A proline at the head of a helix was the landmark of this site on the target, a YdhG-like domain-containing protein from Bacillota. The binder was a 121-residue nanobody, numbered here sequentially rather than by an antibody scheme. Every structure and effect below was computed, and none was confirmed by experiment.

Target sequence: MKEKITYSSIDEYIAACTPEVQDVLQTLRKVIQESAPDAKEKISYQMPTFELHGNLVHFAAFKKHIGFYPAPSGIEAFQEEVKEYHKSKGTLQFPLDKPLPYDLISRIVKYRVASNIEKAEAKSKKKS

Starting nanobody: QVQLVESGGGMVQPGGSLRLSCAASGFTLSDHAMSWVRRAPGKGPEWVSTINRKKDRTSYADSVKGRFTISRDNAKNTLYLQMNSLKPEDTALYYCARIVLDDEGIYYAHWGQGTQVTVSS

A model of the two together, with the target as the first chain:
Amino acid sequence: MKEKITYSSIDEYIAACTPEVQDVLQTLRKVIQESAPDAKEKISYQMPTFELHGNLVHFAAFKKHIGFYPAPSGIEAFQEEVKEYHKSKGTLQFPLDKPLPYDLISRIVKYRVASNIEKAEAKSKKKS
Amino acid sequence: QVQLVESGGGMVQPGGSLRLSCAASGFTLSDHAMSWVRRAPGKGPEWVSTINRKKDRTSYADSVKGRFTISRDNAKNTLYLQMNSLKPEDTALYYCARIVLDDEGIYYAHWGQGTQVTVSS
Repeated sequence: MKEKITYSSIDEYIAACTPEVQDVLQTLRKVIQESAPDAKEKISYQMPTFELHGNLVHFAAFKKHIGFYPAPSGIEAFQEEVKEYHKSKGTLQFPLDKPLPYDLISRIVKYRVASNIEKAEAKSKKKS
Repeated sequence: QVQLVESGGGMVQPGGSLRLSCAASGFTLSDHAMSWVRRAPGKGPEWVSTINRKKDRTSYADSVKGRFTISRDNAKNTLYLQMNSLKPEDTALYYCARIVLDDEGIYYAHWGQGTQVTVSS
């Protein structure tokens, strides 16, 4: 029997995982927080989400990997560097049996921050 | 054959206490991360608390922190949930379960029948 659980926060999502996965997710969360210090945490689509002028990135735990969702533009901007992780549209898969590529993740998140800010500023200028 | 049997539920007034038990058979409880999960009427399962394979790591949902305590007795192969300062919103069917990660993500397996907790005046 499989049932998904309701979580109210990234804290709850991570706390509900096994200890080994908790450690990986807390490190990933910290890297994202440091790369996007103005982003807010939430749960969207039943998974950890960061938002800054809209959705920024999502992540989730699976049996053998962490799923990371930086929007298609985040993947396209880093296409050659994420090639080994890009297993499906809009998604990067980071194997749990290897260290996650935190420097690459940080650069992708910073790119997404800049992109979201630019879009938000463009919308403000059009309204004025 | 894996079995989990929850017990210790009942009707209590707000502010009351209950201790739930979860007797495990067919596996060694201390080899797994174990959780309490609750299902309020008309709702899906809500995570309450987790205890890791080592007793030194426990975690709780924000709504129960400071009021509930998860523990286990490895010699009795039994998991516990001490519930204090109970509120009407704690009314639910309570289950213990093992955490599983698979190709579809995080989920819970090996449910017992659950034990009903009702908090009302």

In the starting model, N52 and R57 of the binder's CDR2 rested against that proline, P19, and R57 also reached target Q22 and D23. CDR3 spanned the target's N-terminal loop, the helix carrying Y13 and the strand carrying F62. Framework residues joined in, with binder R39 forming a salt bridge to target E3 and binder W47 lying against target E12 and A15. Each mutant was made from the running best and compared with it.

## I99L

Relative to the starting design, I99L made the predicted interaction with the target weaker. This CDR3 isoleucine had only grazed target A16, yet the leucine mutant could not be placed with confidence. So small a contact does not explain the loss, though the β-branched side chain may have helped support the loop.

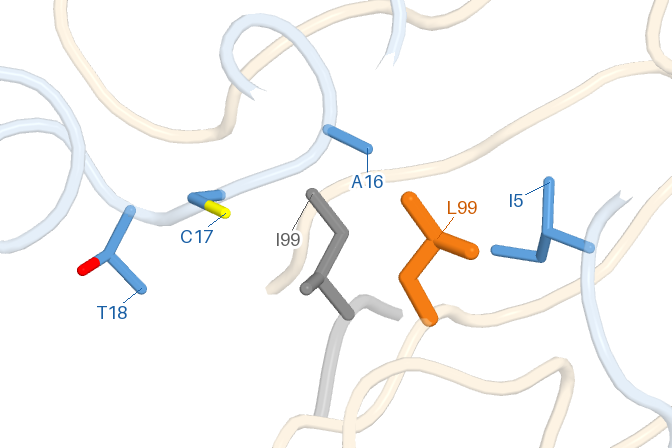
The I99L site is shown with the old side chain in gray, the new one in orange, and target I5, A16, C17 and T18 in blue. Only one of the repeated predictions is pictured each time, with dashes for its possible hydrogen bonds; the text follows the consensus of the predictions, so the two can differ.

## N52T

Following N52T, the binder was predicted to hold the target more tightly. Threonine lay against target P19, as asparagine had, but new contacts appeared elsewhere: binder K55, I106 and Y107 met target P19, A16 and K4, respectively. The compact, methyl-bearing threonine may have suited the nonpolar proline ring better. N52T was carried forward.

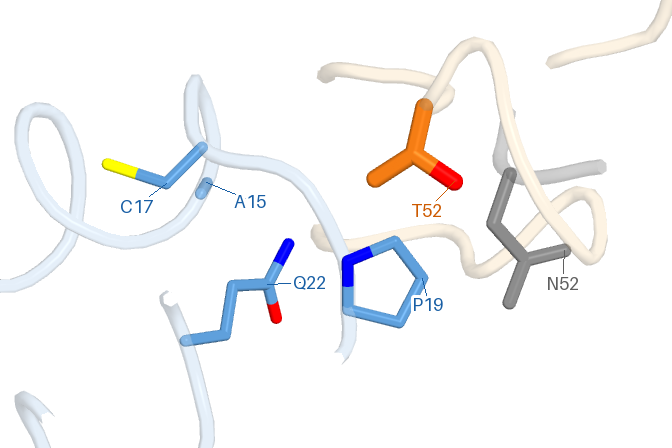
N52T is shown beside target A15, C17, P19 and Q22.

## I106P

Within CDR3, the I106P change sharply decreased the predicted affinity. Isoleucine had nestled against target Y13, A16 and C17, whereas proline yielded no reliable model of the complex. Proline has less reach and restricts the backbone, and either could have disrupted this hydrophobic contact.

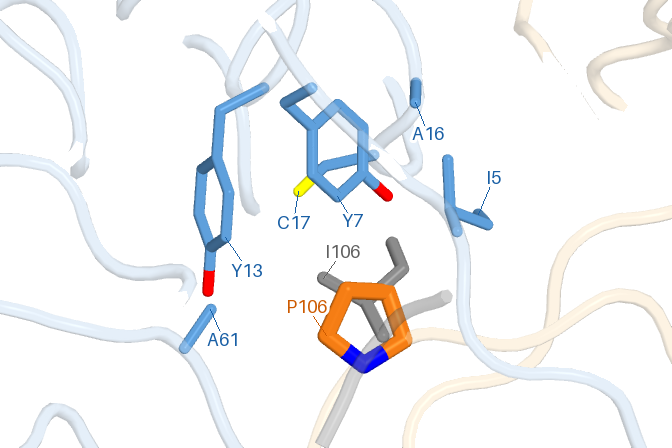
I106P is shown with target Y7, Y13, A16 and C17.

## I106L

Compared with the running best, I106L strengthened the modelled interaction. Leucine kept the contacts with target Y13 and A16 but gave up C17. Meanwhile, binder A33 settled against target A16, and binder R57 regained its hydrogen bond to target Q22. Moving the branch point while keeping the hydrophobic bulk probably allowed a better fit. I106L joined N52T in the running best.

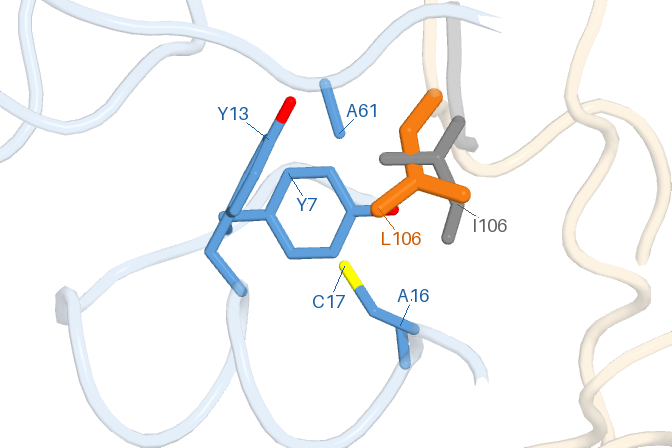
I106L is shown among target Y7, Y13, A16, C17 and A61.

## Y107R

After Y107R, the binder was expected to bind more tightly. The CDR3 tyrosine had merely brushed target Y7, while the arginine formed a hydrogen bond to it through its own backbone. The benefit may therefore have come from how the loop sat, since no salt bridge accompanied the new charge. The running best became N52T/I106L/Y107R.

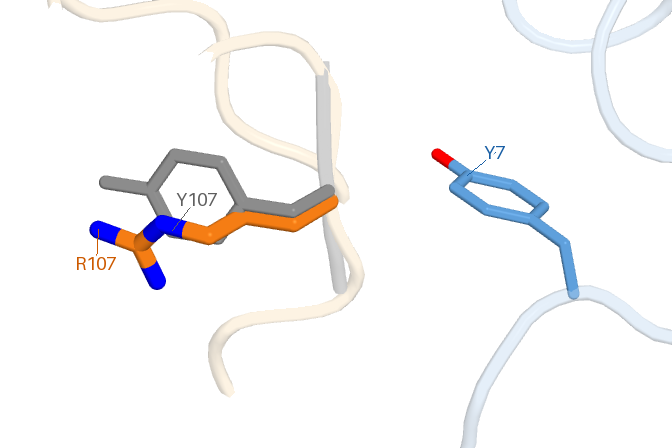
Y107R is shown next to target Y7.

## Y108H

The Y108H change in CDR3 greatly lowered the computed affinity. Tyrosine had lain across target I5, T6, Y7 and E12 and formed a hydrogen bond to E12. Histidine kept only I5, probably because its smaller ring could not span the same surface. The binder shifted, gaining a salt bridge from its R53 to target E20 but bringing its D62 near the like charge of target E12.

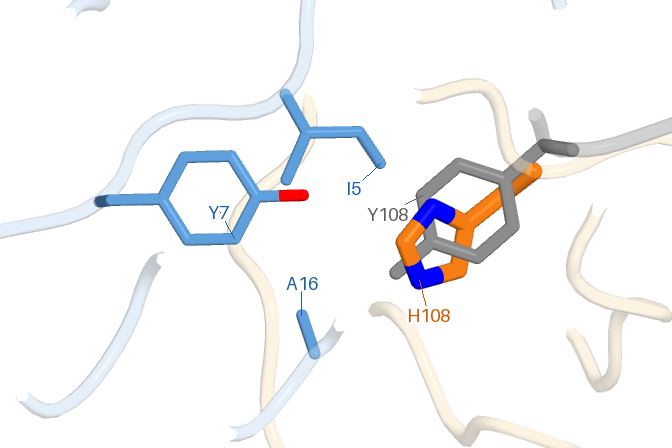
Y108H is shown with target I5, Y7 and A16, with the old binder laid onto the new pose.

## Y108L

Against the running best, Y108L made the predicted interaction much weaker. Leucine also touched only target I5, and as the binder moved, its W47 and T50 lost contact with target A15. Hydrophobicity alone apparently could not replace a broad ring tipped with a hydroxyl group.

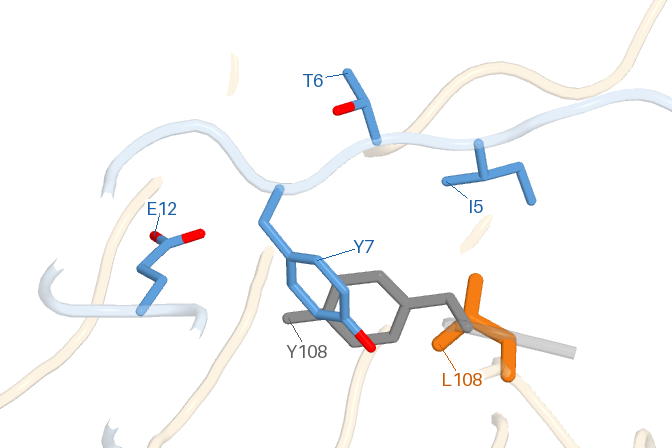
Y108L is shown against target I5, T6, Y7 and E12.

## R57K

Following R57K, the binder was predicted to bind about as tightly as the running best. In CDR2, lysine preserved the contact with target P19 and the hydrogen bond to Q22. It lost the salt bridge to target D23 but added packing against Q22, which may have compensated. With no clear gain, arginine was retained.

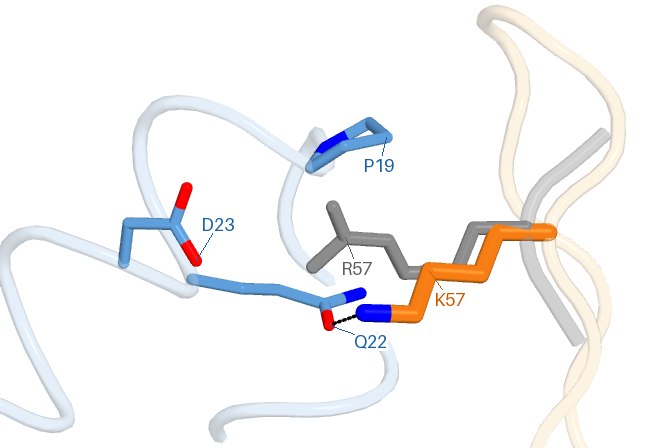
R57K is shown with target P19, Q22 and D23.

## T50Y

Within CDR2, T50Y steeply decreased the modelled affinity. Threonine had fitted against target A15, whereas tyrosine only skimmed the stretch from A15 to T18. The binder changed position, losing the contact from its K55 to target P19 and the hydrogen bond from its R57 to target Q22. The ring was probably too large for the space beside the helix.

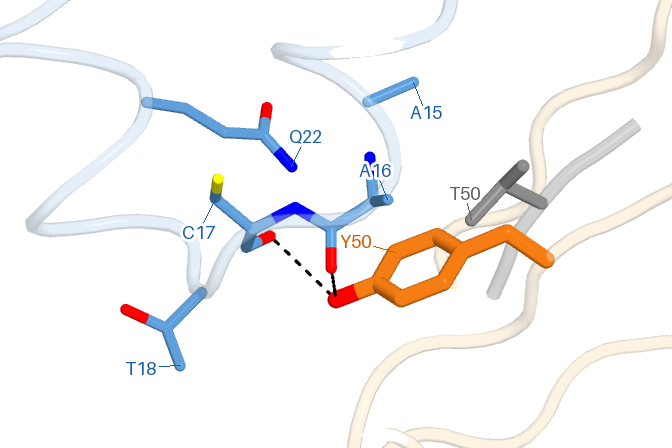
T50Y is shown alongside target A15, A16, C17, T18 and Q22.

## L101F

Relative to the running best, L101F weakened the computed interaction. This CDR3 leucine had touched F62 and K63 on the target's strand, and phenylalanine added A61. However, binder Y95 left target I5, and binder R107 lost its backbone hydrogen bond to target Y7. The extra local contact seemed to come at the expense of the fit elsewhere.

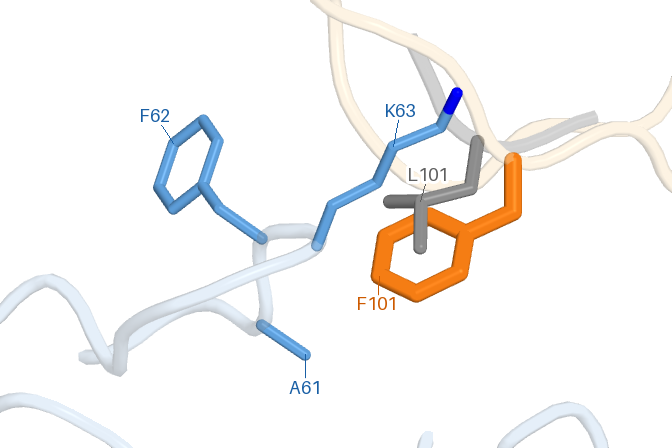
L101F is shown beside target A61, F62 and K63.

## Y108N

With Y108N, the binder was expected to bind far less tightly. Asparagine retained only the contact with target I5, and the binder shifted, losing its packing against target A15. Although an amide can form hydrogen bonds, this one was presumably too short to reach target E12 as tyrosine had.

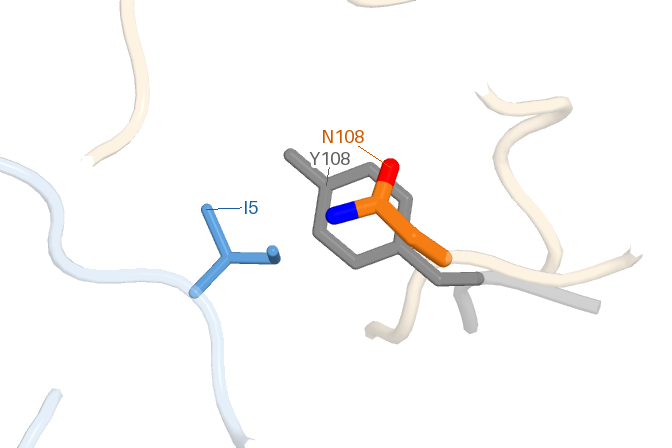
Y108N is shown near target I5, with the old binder laid onto the new pose.

## A33I

In CDR1, the A33I change greatly reduced the predicted affinity. Alanine had met target A16 alone. Isoleucine extended to C17 and T18 as well, while binder K55 lost touch with target P19. These contacts hardly account for so large a drop, but crowding against the end of the helix is a plausible cause.

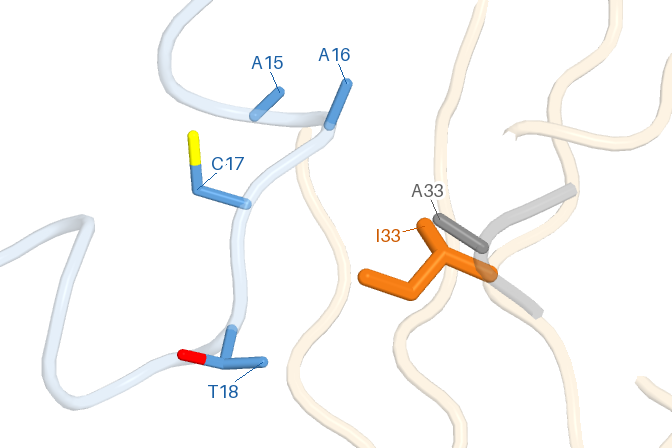
A33I is shown with target A15, A16, C17 and T18.

## G105F

Compared with the running best, G105F made the modelled interaction far weaker. The CDR3 glycine had scarcely reached target A61 and F62. Phenylalanine pressed against F62, but binder K55, R57 and Y95 lost interactions with target P19, Q22 and I5, respectively. Such scattered losses suggest that the ring could not be accommodated without disturbing the wider interface.

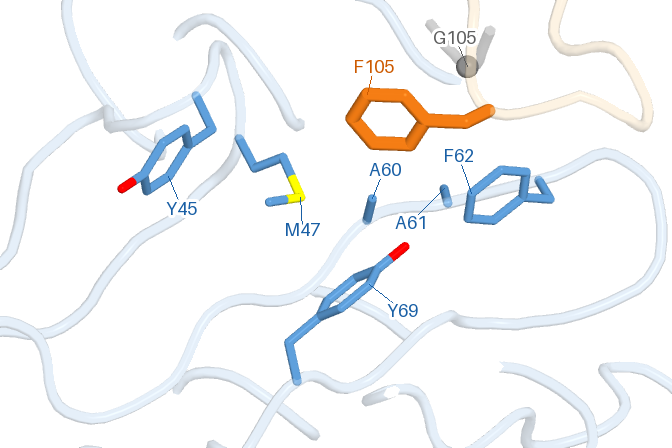
G105F is shown among target Y45, M47, A60, A61, F62 and Y69.

## L106P

After L106P, the binder was predicted to bind much more loosely. Leucine had been seated against target Y7, Y13 and A16, and the proline mutant had no dependable placement. As with I106P, the likely causes were lost hydrophobic reach and a constrained backbone.

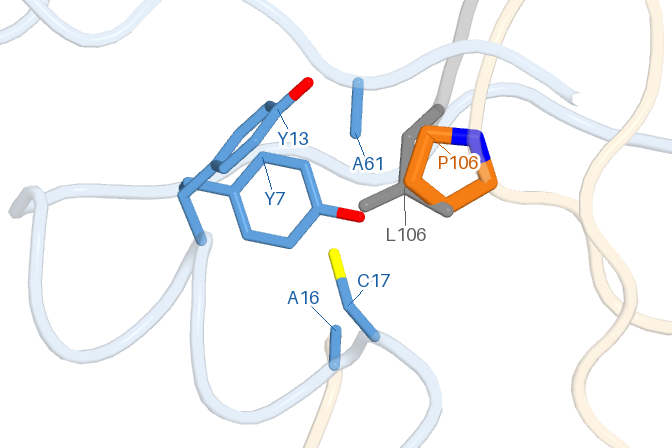
L106P is shown with target Y7, Y13, A16, C17 and A61.

## G105M

Within the binder, G105M decreased the computed affinity. Methionine turned glycine's faint contact with target F62 into real packing, and small gains appeared in CDR2, but binder R107 lost its backbone hydrogen bond to target Y7. A flexible side chain may have been easier to house than phenylalanine while still perturbing the loop.

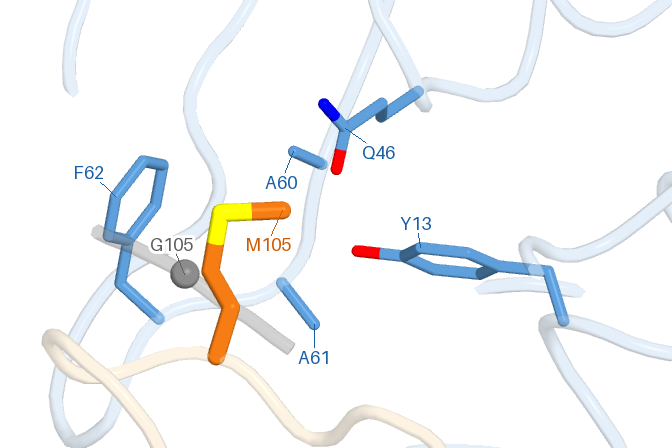
G105M is shown near target Y13, Q46, A60, A61 and F62.

## G105P

Relative to the running best, G105P made the predicted interaction much weaker. Glycine had sat at the edge of target A61 and F62, while the proline complex was too uncertain for its contacts to be read. All three replacements fared worse, which suggests that the loop relied on glycine's small size or backbone freedom.

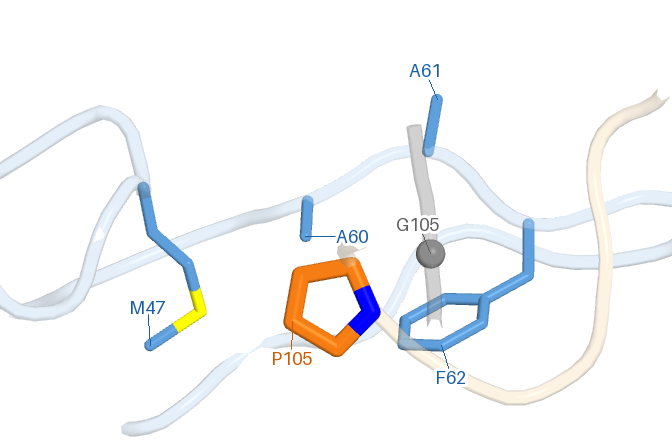
G105P is shown beside target M47, A60, A61 and F62.

## What the target favored

The best design overall was N52T/I106L/Y107R. Its interface was modelled with confidence, and it was predicted to bind far better than the starting nanobody.

Final nanobody: QVQLVESGGGMVQPGGSLRLSCAASGFTLSDHAMSWVRRAPGKGPEWVSTITRKKDRTSYADSVKGRFTISRDNAKNTLYLQMNSLKPEDTALYYCARIVLDDEGLRYAHWGQGTQVTVSS

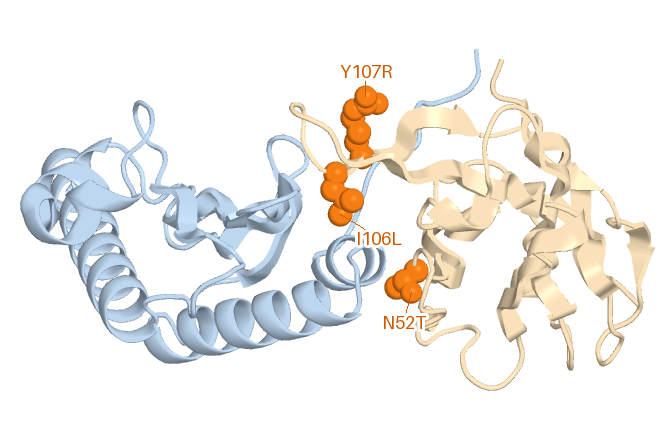
The whole final complex is shown with the target in pale blue, the binder in pale orange, and the side chains of N52T/I106L/Y107R as orange spheres.

The predictions favored a binder anchored through CDR3. Tyrosine at 108 covered target I5 through Y7 and formed a hydrogen bond to E12, while leucine at 106 fitted against target Y7, Y13 and A16. Between them, arginine at 107 was preferred to tyrosine and bonded to target Y7 through its backbone. Isoleucine at 99, leucine at 101 and glycine at 105 each outperformed the alternatives tried.

Around target P19, the models favored threonine at binder position 52 and accepted either arginine or lysine at 57. Small side chains at binder positions 33 and 50 suited the close approach to target A16 and A15. Framework residues, including R39, W47, Y95 and W111, completed the interface, though their preferences went untested.

The predictions argued against proline at binder positions 105 and 106, smaller substitutes for Y108, and added bulk at 33, 50, 101 or 105, even where the larger side chain touched more of the target.